Student: What surface of the target does the binder cover?

Tutor: The target is a bacterial transglycosylase SLT domain-containing protein, and the surface is a patch of helices and loops mixing aromatic, aliphatic and charged side chains. All structures and changes in binding here are computed predictions, with nothing measured.

Student: These are the sequences, with the nanobody numbered sequentially along its chain.

Target: MPAIDIPPPQQERIVCSITAAAKYDVPANIVLAIAEKEGGKPGQWVRNTNGTHDVGPMQFNTSYLNQLAKYGITPEDVASSGCYSYDLAAWRLAVHIKNDKGDLWTKVANYHSRTPYYNEVYKADLMVRANKWADWLDAFLKGGIVEVVQVQPEPITPEYQKSMQMHTASMTYVPRKIMVSSD

Starting nanobody: QVQLVESGGGLVQAGGSLRLSCAASRRTFRTYTVAWFRQAPGKEREFVAKILPYNGRTTYGDSVKGRFTISRDNAEYLVYLQMDSLKPEDTAVYYCAASKFPFIPLGEEGYDYWGQGTQVTVSS

In silico complex, binder last:
């Protein structure tokens, strides 16, 4: 789809996911894959059978958010439009990648569940999405999906484009890291 | 490297007002939690105020709530601390600090980046 045809909510998801990934030094295609799979919207509250809710663009569960309340994070913060929910999600992912044991995909899928069955189901789906987003990011950097970035105030610099040309090691998975200039 | 530069400190009479500024890089301004702390002579550093990235939600220390206001200037990439109804007890070195993490750090240990500080002196 051409960049100028992307609806504003999808543009927000894309730009916020890329920004958050760069901030926490995690693969942008993985953050994009998680955002796509969660599929939430600003202001969205989805009730679960156990009485909890999944909140906002990244569908954070209220039980998890309650554990963060002592740090002053609220469901309203997470439900808001803009990048806050994506920033929190990328941070959570980075903690799993840094601290958990196992291969990359097991660690990434711990974002969803540490239970082996649910972890395997989540990673299998996420790998498909991440490969698609890897191709999209390659096209984005080469084909100038600049208008999506230009809707946001932080355009992709030539230094970014050069750093994103890092070689990939696997046909089934290609991590994408975005190097952000110091300013 | 994240760089934070405070300005606006000085001498002011009790009951007066003063506005501090914190200049930050565009990325730090947009994506980090920014906070003000202060340290009076012989005392531990005290949390004053913080502002979250993106949605701009603010939090204040009990001793300054209702008198101080933290805000952003998006055009200039500045975070302000407006200090009204100043008291001699507000005399301190004021520090701008930043945290990468999206949740609100509870104390100074959650802030990895600090400015050099600016002196505020409130005369009686």
């Amino acid at each position: 789809m051409p960049a100028i045809d992307i609806p504003p909510p999808q543009q927000e998801r894309i730009v916020c996911s890329i920004t958050a990934a760069a901030k926490y030094d995690v693969p942008a295609n993985i953050v994009l894959a998680i955002a796509e799979k969660e599929g939430g919207k600003p202001g969205q509250w989805v009730r679960n059978t156990n009485g909890t809710h999944d909140v906002g663009p990244m569908q954070f569960n209220t039980s998890y958010l309650n554990q963060l309340a002592k740090y002053g994070i609220t469901p309203e913060d997470v439900a808001s439009s803009g990048c806050y929910s994506y920033d929190l999600a990328a941070w959570r992912l980075a903690v799993h990648i840094k601290n958990d044991k196992g291969d990359l995909w097991t660690k990434v899928a711990n974002y969803h569940s540490r239970t082996p069955y649910y972890n395997e189901v989540y990673k299998a789906d996420l790998m498909v999405r991440a490969n698609k987003w890897a191709d999209w990011l390659d096209a984005f950097l080469k084909g100038g999906i600049v208008e999506v970035v230009q809707v946001q105030p932080e355009p992709i610099t030539p230094e970014y484009q050069k750093s994103m040309q890092m070689h990939t090691a696997s046909m089934t998975y290609v991590p994408r890291k975005i190097m952000v200039s110091s300013d | 490297q994240v760089q934070l530069v405070e300005s606006g400190g000085g001498l002011v009479q009790a009951g007066g007002s003063l506005r501090l500024s914190c200049a930050a890089s565009r990325r730090t301004f947009r994506t980090y939690t920014v906070a003000w702390f202060r340290q009076a002579p012989g005392k531990e550093r005290e949390f004053v105020a913080k502002i979250l990235p993106y949605n701009g939600r603010t939090t204040y220390g009990d001793s300054v709530k209702g008198r101080f206001t933290i805000s952003r200037d998006n055009a200039e990439y500045l975070v302000y601390l407006q200090m009204d109804s100043l008291k001699p007890e507000d005399t301190a070195v004021y520090y701008c600090a930043a945290s990468k993490f999206p949740f609100i750090p509870l104390g100074e240990e959650g802030y990895d980046y600090w400015g050099q500080g600016t002196q505020v002196t409130v005369s009686s």

Each candidate is compared with the parent, the best design so far. What does p.Pro102Gly do in the binder's CDR3?

Tutor: It gives a predicted loss. Glycine frees a backbone that proline restrains, but neither the starting design nor this candidate has a reliable pose, so no contact explains the result.

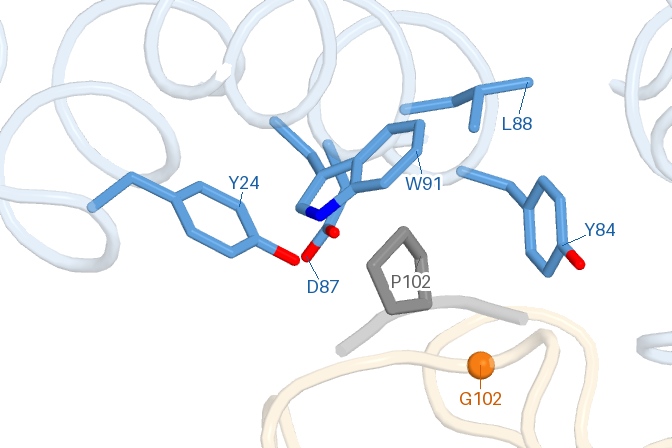
The site of p.Pro102Gly with target Tyr24, Tyr84, Asp87, Leu88 and Trp91, showing the old side chain in gray, the new in orange and target residues in blue. Each close-up shows one of several predicted models, with close polar atoms joined by dashes; the text goes by what most predictions agree on, which may be fewer bonds.

Student: And p.Thr31Trp, in CDR1?

Tutor: Another predicted loss. A small polar side chain becomes a bulky aromatic one, and the binder's placement stays uncertain.

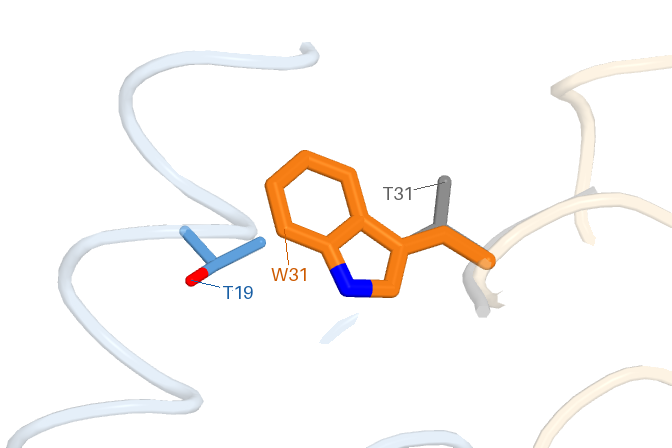
Superposed views of p.Thr31Trp, with target Thr19.

Student: What about p.Arg57Asn, in CDR2?

Tutor: The prediction is a loss. Asparagine lacks arginine's charge and reach, though without a dependable pose neither can be blamed.

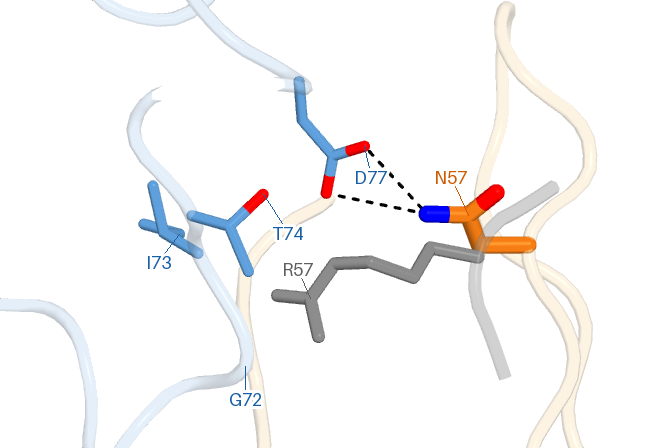
The site of p.Arg57Asn, with target Gly72, Ile73, Thr74 and Asp77.

Student: How does p.Tyr54Asn fare in the same loop?

Tutor: It brings a predicted loss. An aromatic ring gives way to a small amide, and the pose remains unresolved.

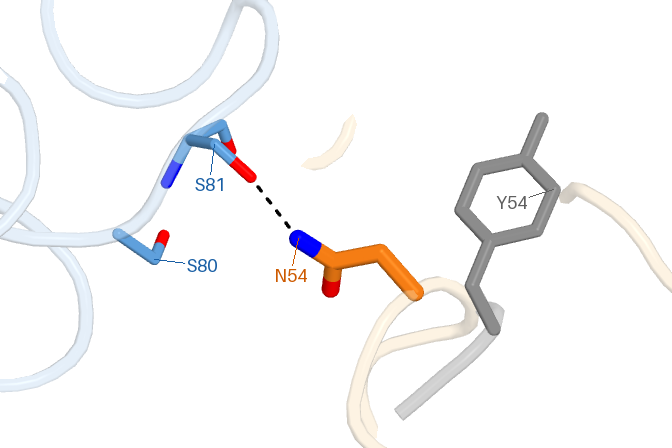
Superposed views of p.Tyr54Asn, with target Ser80 and Ser81.

Student: And p.Tyr54Asp?

Tutor: A predicted loss as well. This adds a negative charge, again with no trustworthy contacts to interpret.

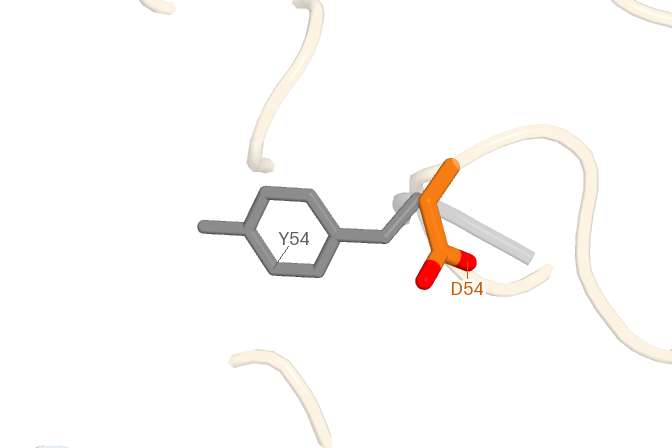
Superposed views of p.Tyr54Asp, with no target residue close enough to draw.

Student: What comes of p.Arg27Asp, in CDR1?

Tutor: Predicted binding is essentially unchanged despite the charge reversal. The placement is still doubtful, and the parent stays.

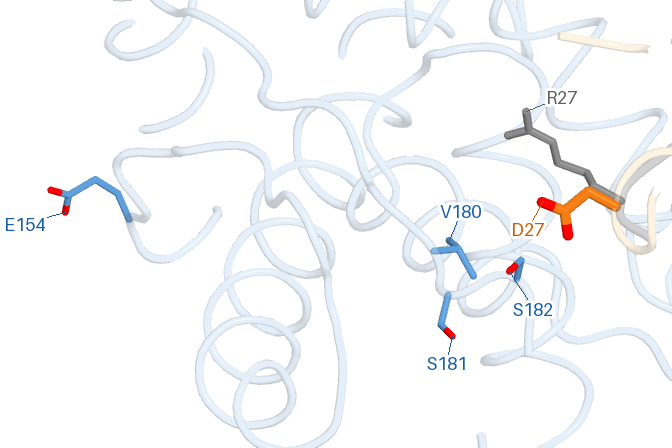
The site of p.Arg27Asp, with target Glu154, Val180, Ser181 and Ser182.

Student: What about p.Pro102Phe?

Tutor: A loss is predicted, with no settled pose. Both glycine and phenylalanine trail proline, so its constrained backbone may be what counts.

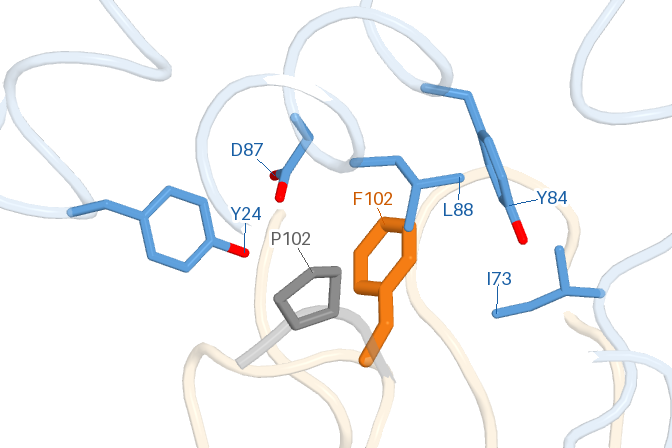
Superposed views of p.Pro102Phe, with target Tyr24, Ile73, Tyr84, Asp87 and Leu88.

Student: How does p.Tyr54Ile do?

Tutor: It shows a predicted loss. The pose is unreliable, but hydrophobicity alone appears not to substitute for tyrosine.

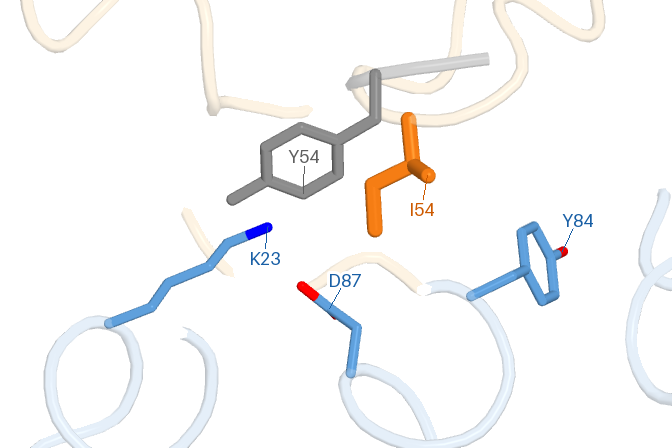
Superposed views of p.Tyr54Ile, with target Lys23, Tyr84 and Asp87.

Student: And p.Tyr54Gly?

Tutor: Removing the side chain also gives a predicted loss, still without a clear placement. Every replacement tried here lacks the aromatic ring, a possible common cause.

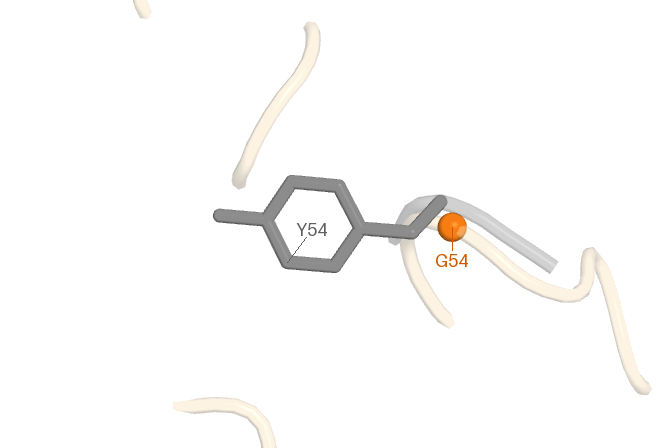
Superposed views of p.Tyr54Gly, with no target residue close enough to draw.

Student: What does p.Arg27Val do?

Tutor: The result is a predicted loss. Since aspartate is tolerated, polarity may matter more than charge here, but the poses are too uncertain to tell.

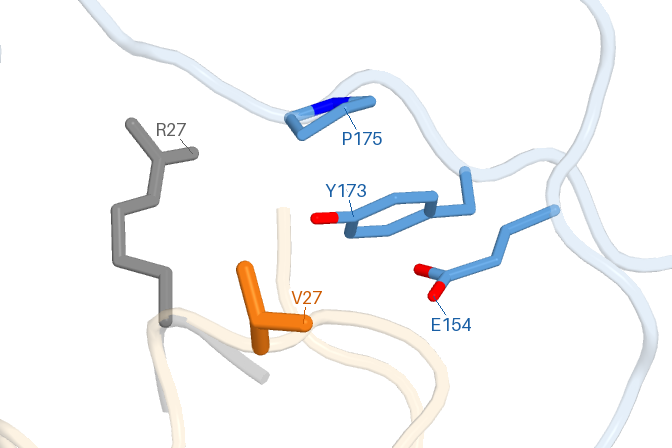
Superposed views of p.Arg27Val, with target Glu154, Tyr173 and Pro175.

Student: What about p.Phe103Pro, in CDR3?

Tutor: It produces a large predicted gain and becomes the parent. Where phenylalanine gave no reliable pose, the binder now settles with Pro103 against the target's Tyr71, Ile73 and Trp91. Proline's compact nonpolar ring suits such hydrophobic neighbours, and following Pro102 it probably stiffens the loop into a shape that fits them.

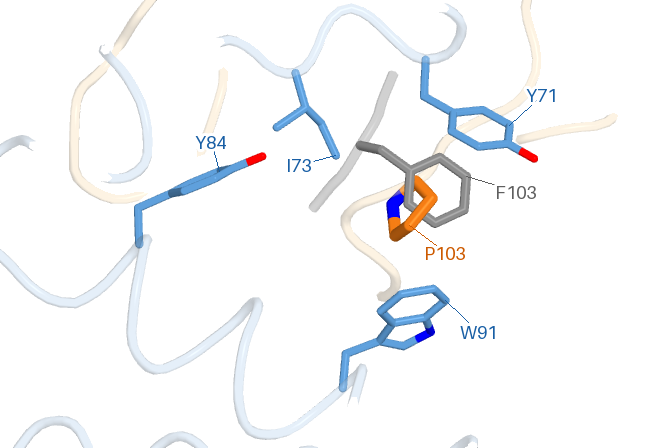
The site of p.Phe103Pro, with target Tyr71, Ile73, Tyr84 and Trp91.

Student: On that parent, how does p.Thr28Ser fare in CDR1?

Tutor: There is a predicted gain, and it is carried forward. Thr28 has no consistent target contact, whereas Ser28 hydrogen-bonds through its backbone to target Glu154. The pose also shifts: binder Arg57 now rests against target Asp77 and binder Pro105 against target Tyr71, while binder Pro102 leaves target Tyr24. Because the new bond uses the backbone, dropping threonine's methyl group may help by letting the loop sit differently.

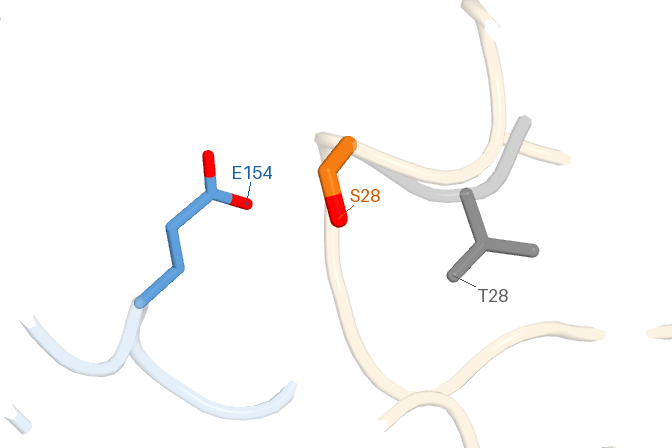
Superposed views of p.Thr28Ser, with target Glu154.

Student: And p.Pro53Met, in CDR2?

Tutor: That is a large predicted loss. Pro53 lies against the target's Tyr84, and with methionine the binder no longer has a dependable pose. A long, flexible side chain presumably cannot reproduce either proline's close fit to the aromatic ring or its hold on the loop's shape.

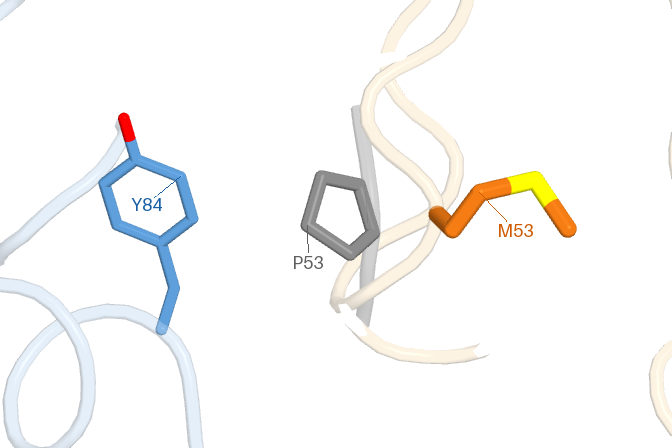
Superposed views of p.Pro53Met, with target Tyr84.

Student: What happens with p.Pro103Ile?

Tutor: A large loss is predicted. Isoleucine keeps proline's contacts with target Tyr71 and Trp91, gives up Ile73, and reaches Leu68 and Leu88. Those partners all suit it, so the contacts hardly explain the size of the loss. With both phenylalanine and isoleucine faring much worse, proline's shape and rigidity seem more important than hydrophobic bulk.

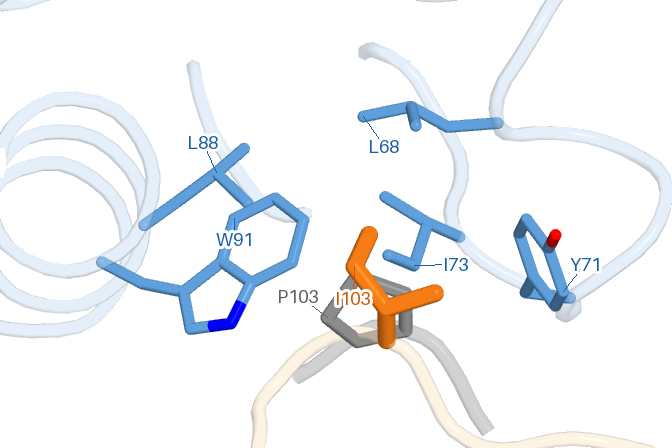
The site of p.Pro103Ile, with target Leu68, Tyr71, Ile73, Leu88 and Trp91.

Student: How about p.Ile104Gly, next along CDR3?

Tutor: It yields a predicted gain and becomes the parent. Isoleucine and glycine both merely graze target Tyr71, so the differences lie elsewhere. Binder Leu52 gains packing against target Ile73, binder Phe101 meets target Tyr71, and the backbone of binder Pro102 hydrogen-bonds to target Tyr84. Meanwhile, hydrogen bonds disappear between binder Tyr54 and target Asp87, and between binder Lys100 and target Lys23. Glycine may give the loop the room or flexibility to seat its neighbours better.

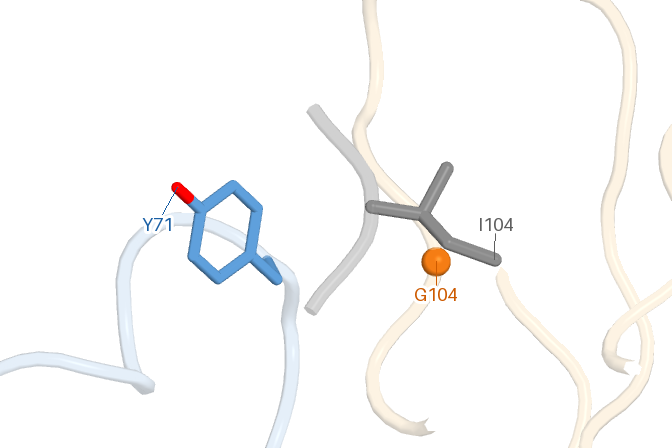
The site of p.Ile104Gly, with target Tyr71.

Student: And p.Leu106Ser, in the same loop?

Tutor: The outcome is a large predicted loss. Leu106 only brushes target Lys70 and Tyr71, and serine makes no lasting contact. Binder Pro103 loses target Leu68, and the backbone bond between binder Ser25 and target Thr157 goes. Hydrogen bonds return from binder Tyr54 to target Asp87 and from the backbone of binder Lys100 to target Lys23, without making up for it. Leucine may support the loop's conformation more than its light contact suggests.

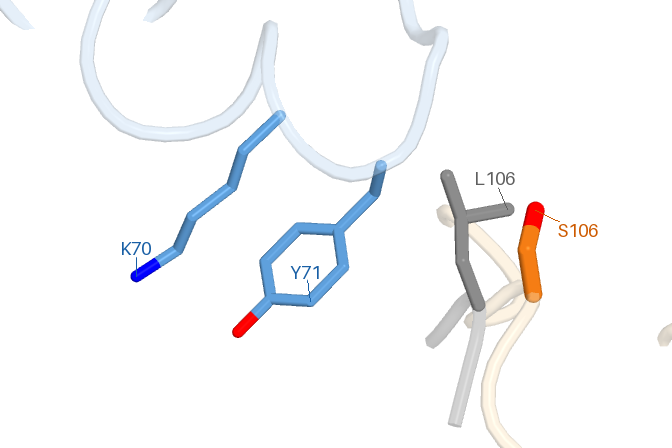
The site of p.Leu106Ser, with target Lys70 and Tyr71.

Student: Which design is best overall?

Tutor: The one carrying p.Thr28Ser + p.Phe103Pro + p.Ile104Gly, with a large predicted gain over the start and a confidently modelled interface.

Its sequence is: QVQLVESGGGLVQAGGSLRLSCAASRRSFRTYTVAWFRQAPGKEREFVAKILPYNGRTTYGDSVKGRFTISRDNAEYLVYLQMDSLKPEDTAVYYCAASKFPPGPLGEEGYDYWGQGTQVTVSS

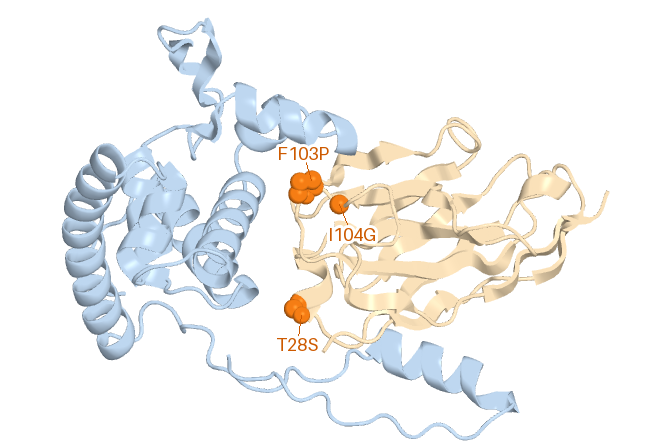
The final complex, with the target in pale blue, the binder in pale orange and side chains that differ from the start as orange spheres.

Student: So what does this target want from a binder?

Tutor: The predictions favor a compact, shaped CDR3 on the hydrophobic patch formed by target Leu68, Tyr71, Ile73, Tyr84, Leu88 and Trp91. Binder Phe101 supplies an aromatic ring, and Pro102 and Pro103 supply rigid nonpolar ones, supported by glycine at 104 and leucine at 106.

In CDR2, they favor keeping Leu52, Pro53 and the aromatic Tyr54 against target Tyr84, and the positive Arg57 in a salt bridge with target Asp77. In CDR1, a small serine at 28 suits the backbone bonding to target Glu154, while binder Thr31 and Tyr32 lie against target Lys23. The framework joins in too, with Gln3, Val5, Ala23 and Ser25 against target Tyr160 and backbone bonds to target Thr157, although no replacement tests those contacts.

The predictions most strongly disfavor methionine at binder position 53, bulky hydrophobic residues at 103 and serine at 106. The losses at 27, 31, 54, 57 and 102 are softer warnings, since they come from designs with uncertain poses. Hydrogen bonds to target Asp87 and Lys23 appear not to be worth recovering at the expense of a well-seated CDR3.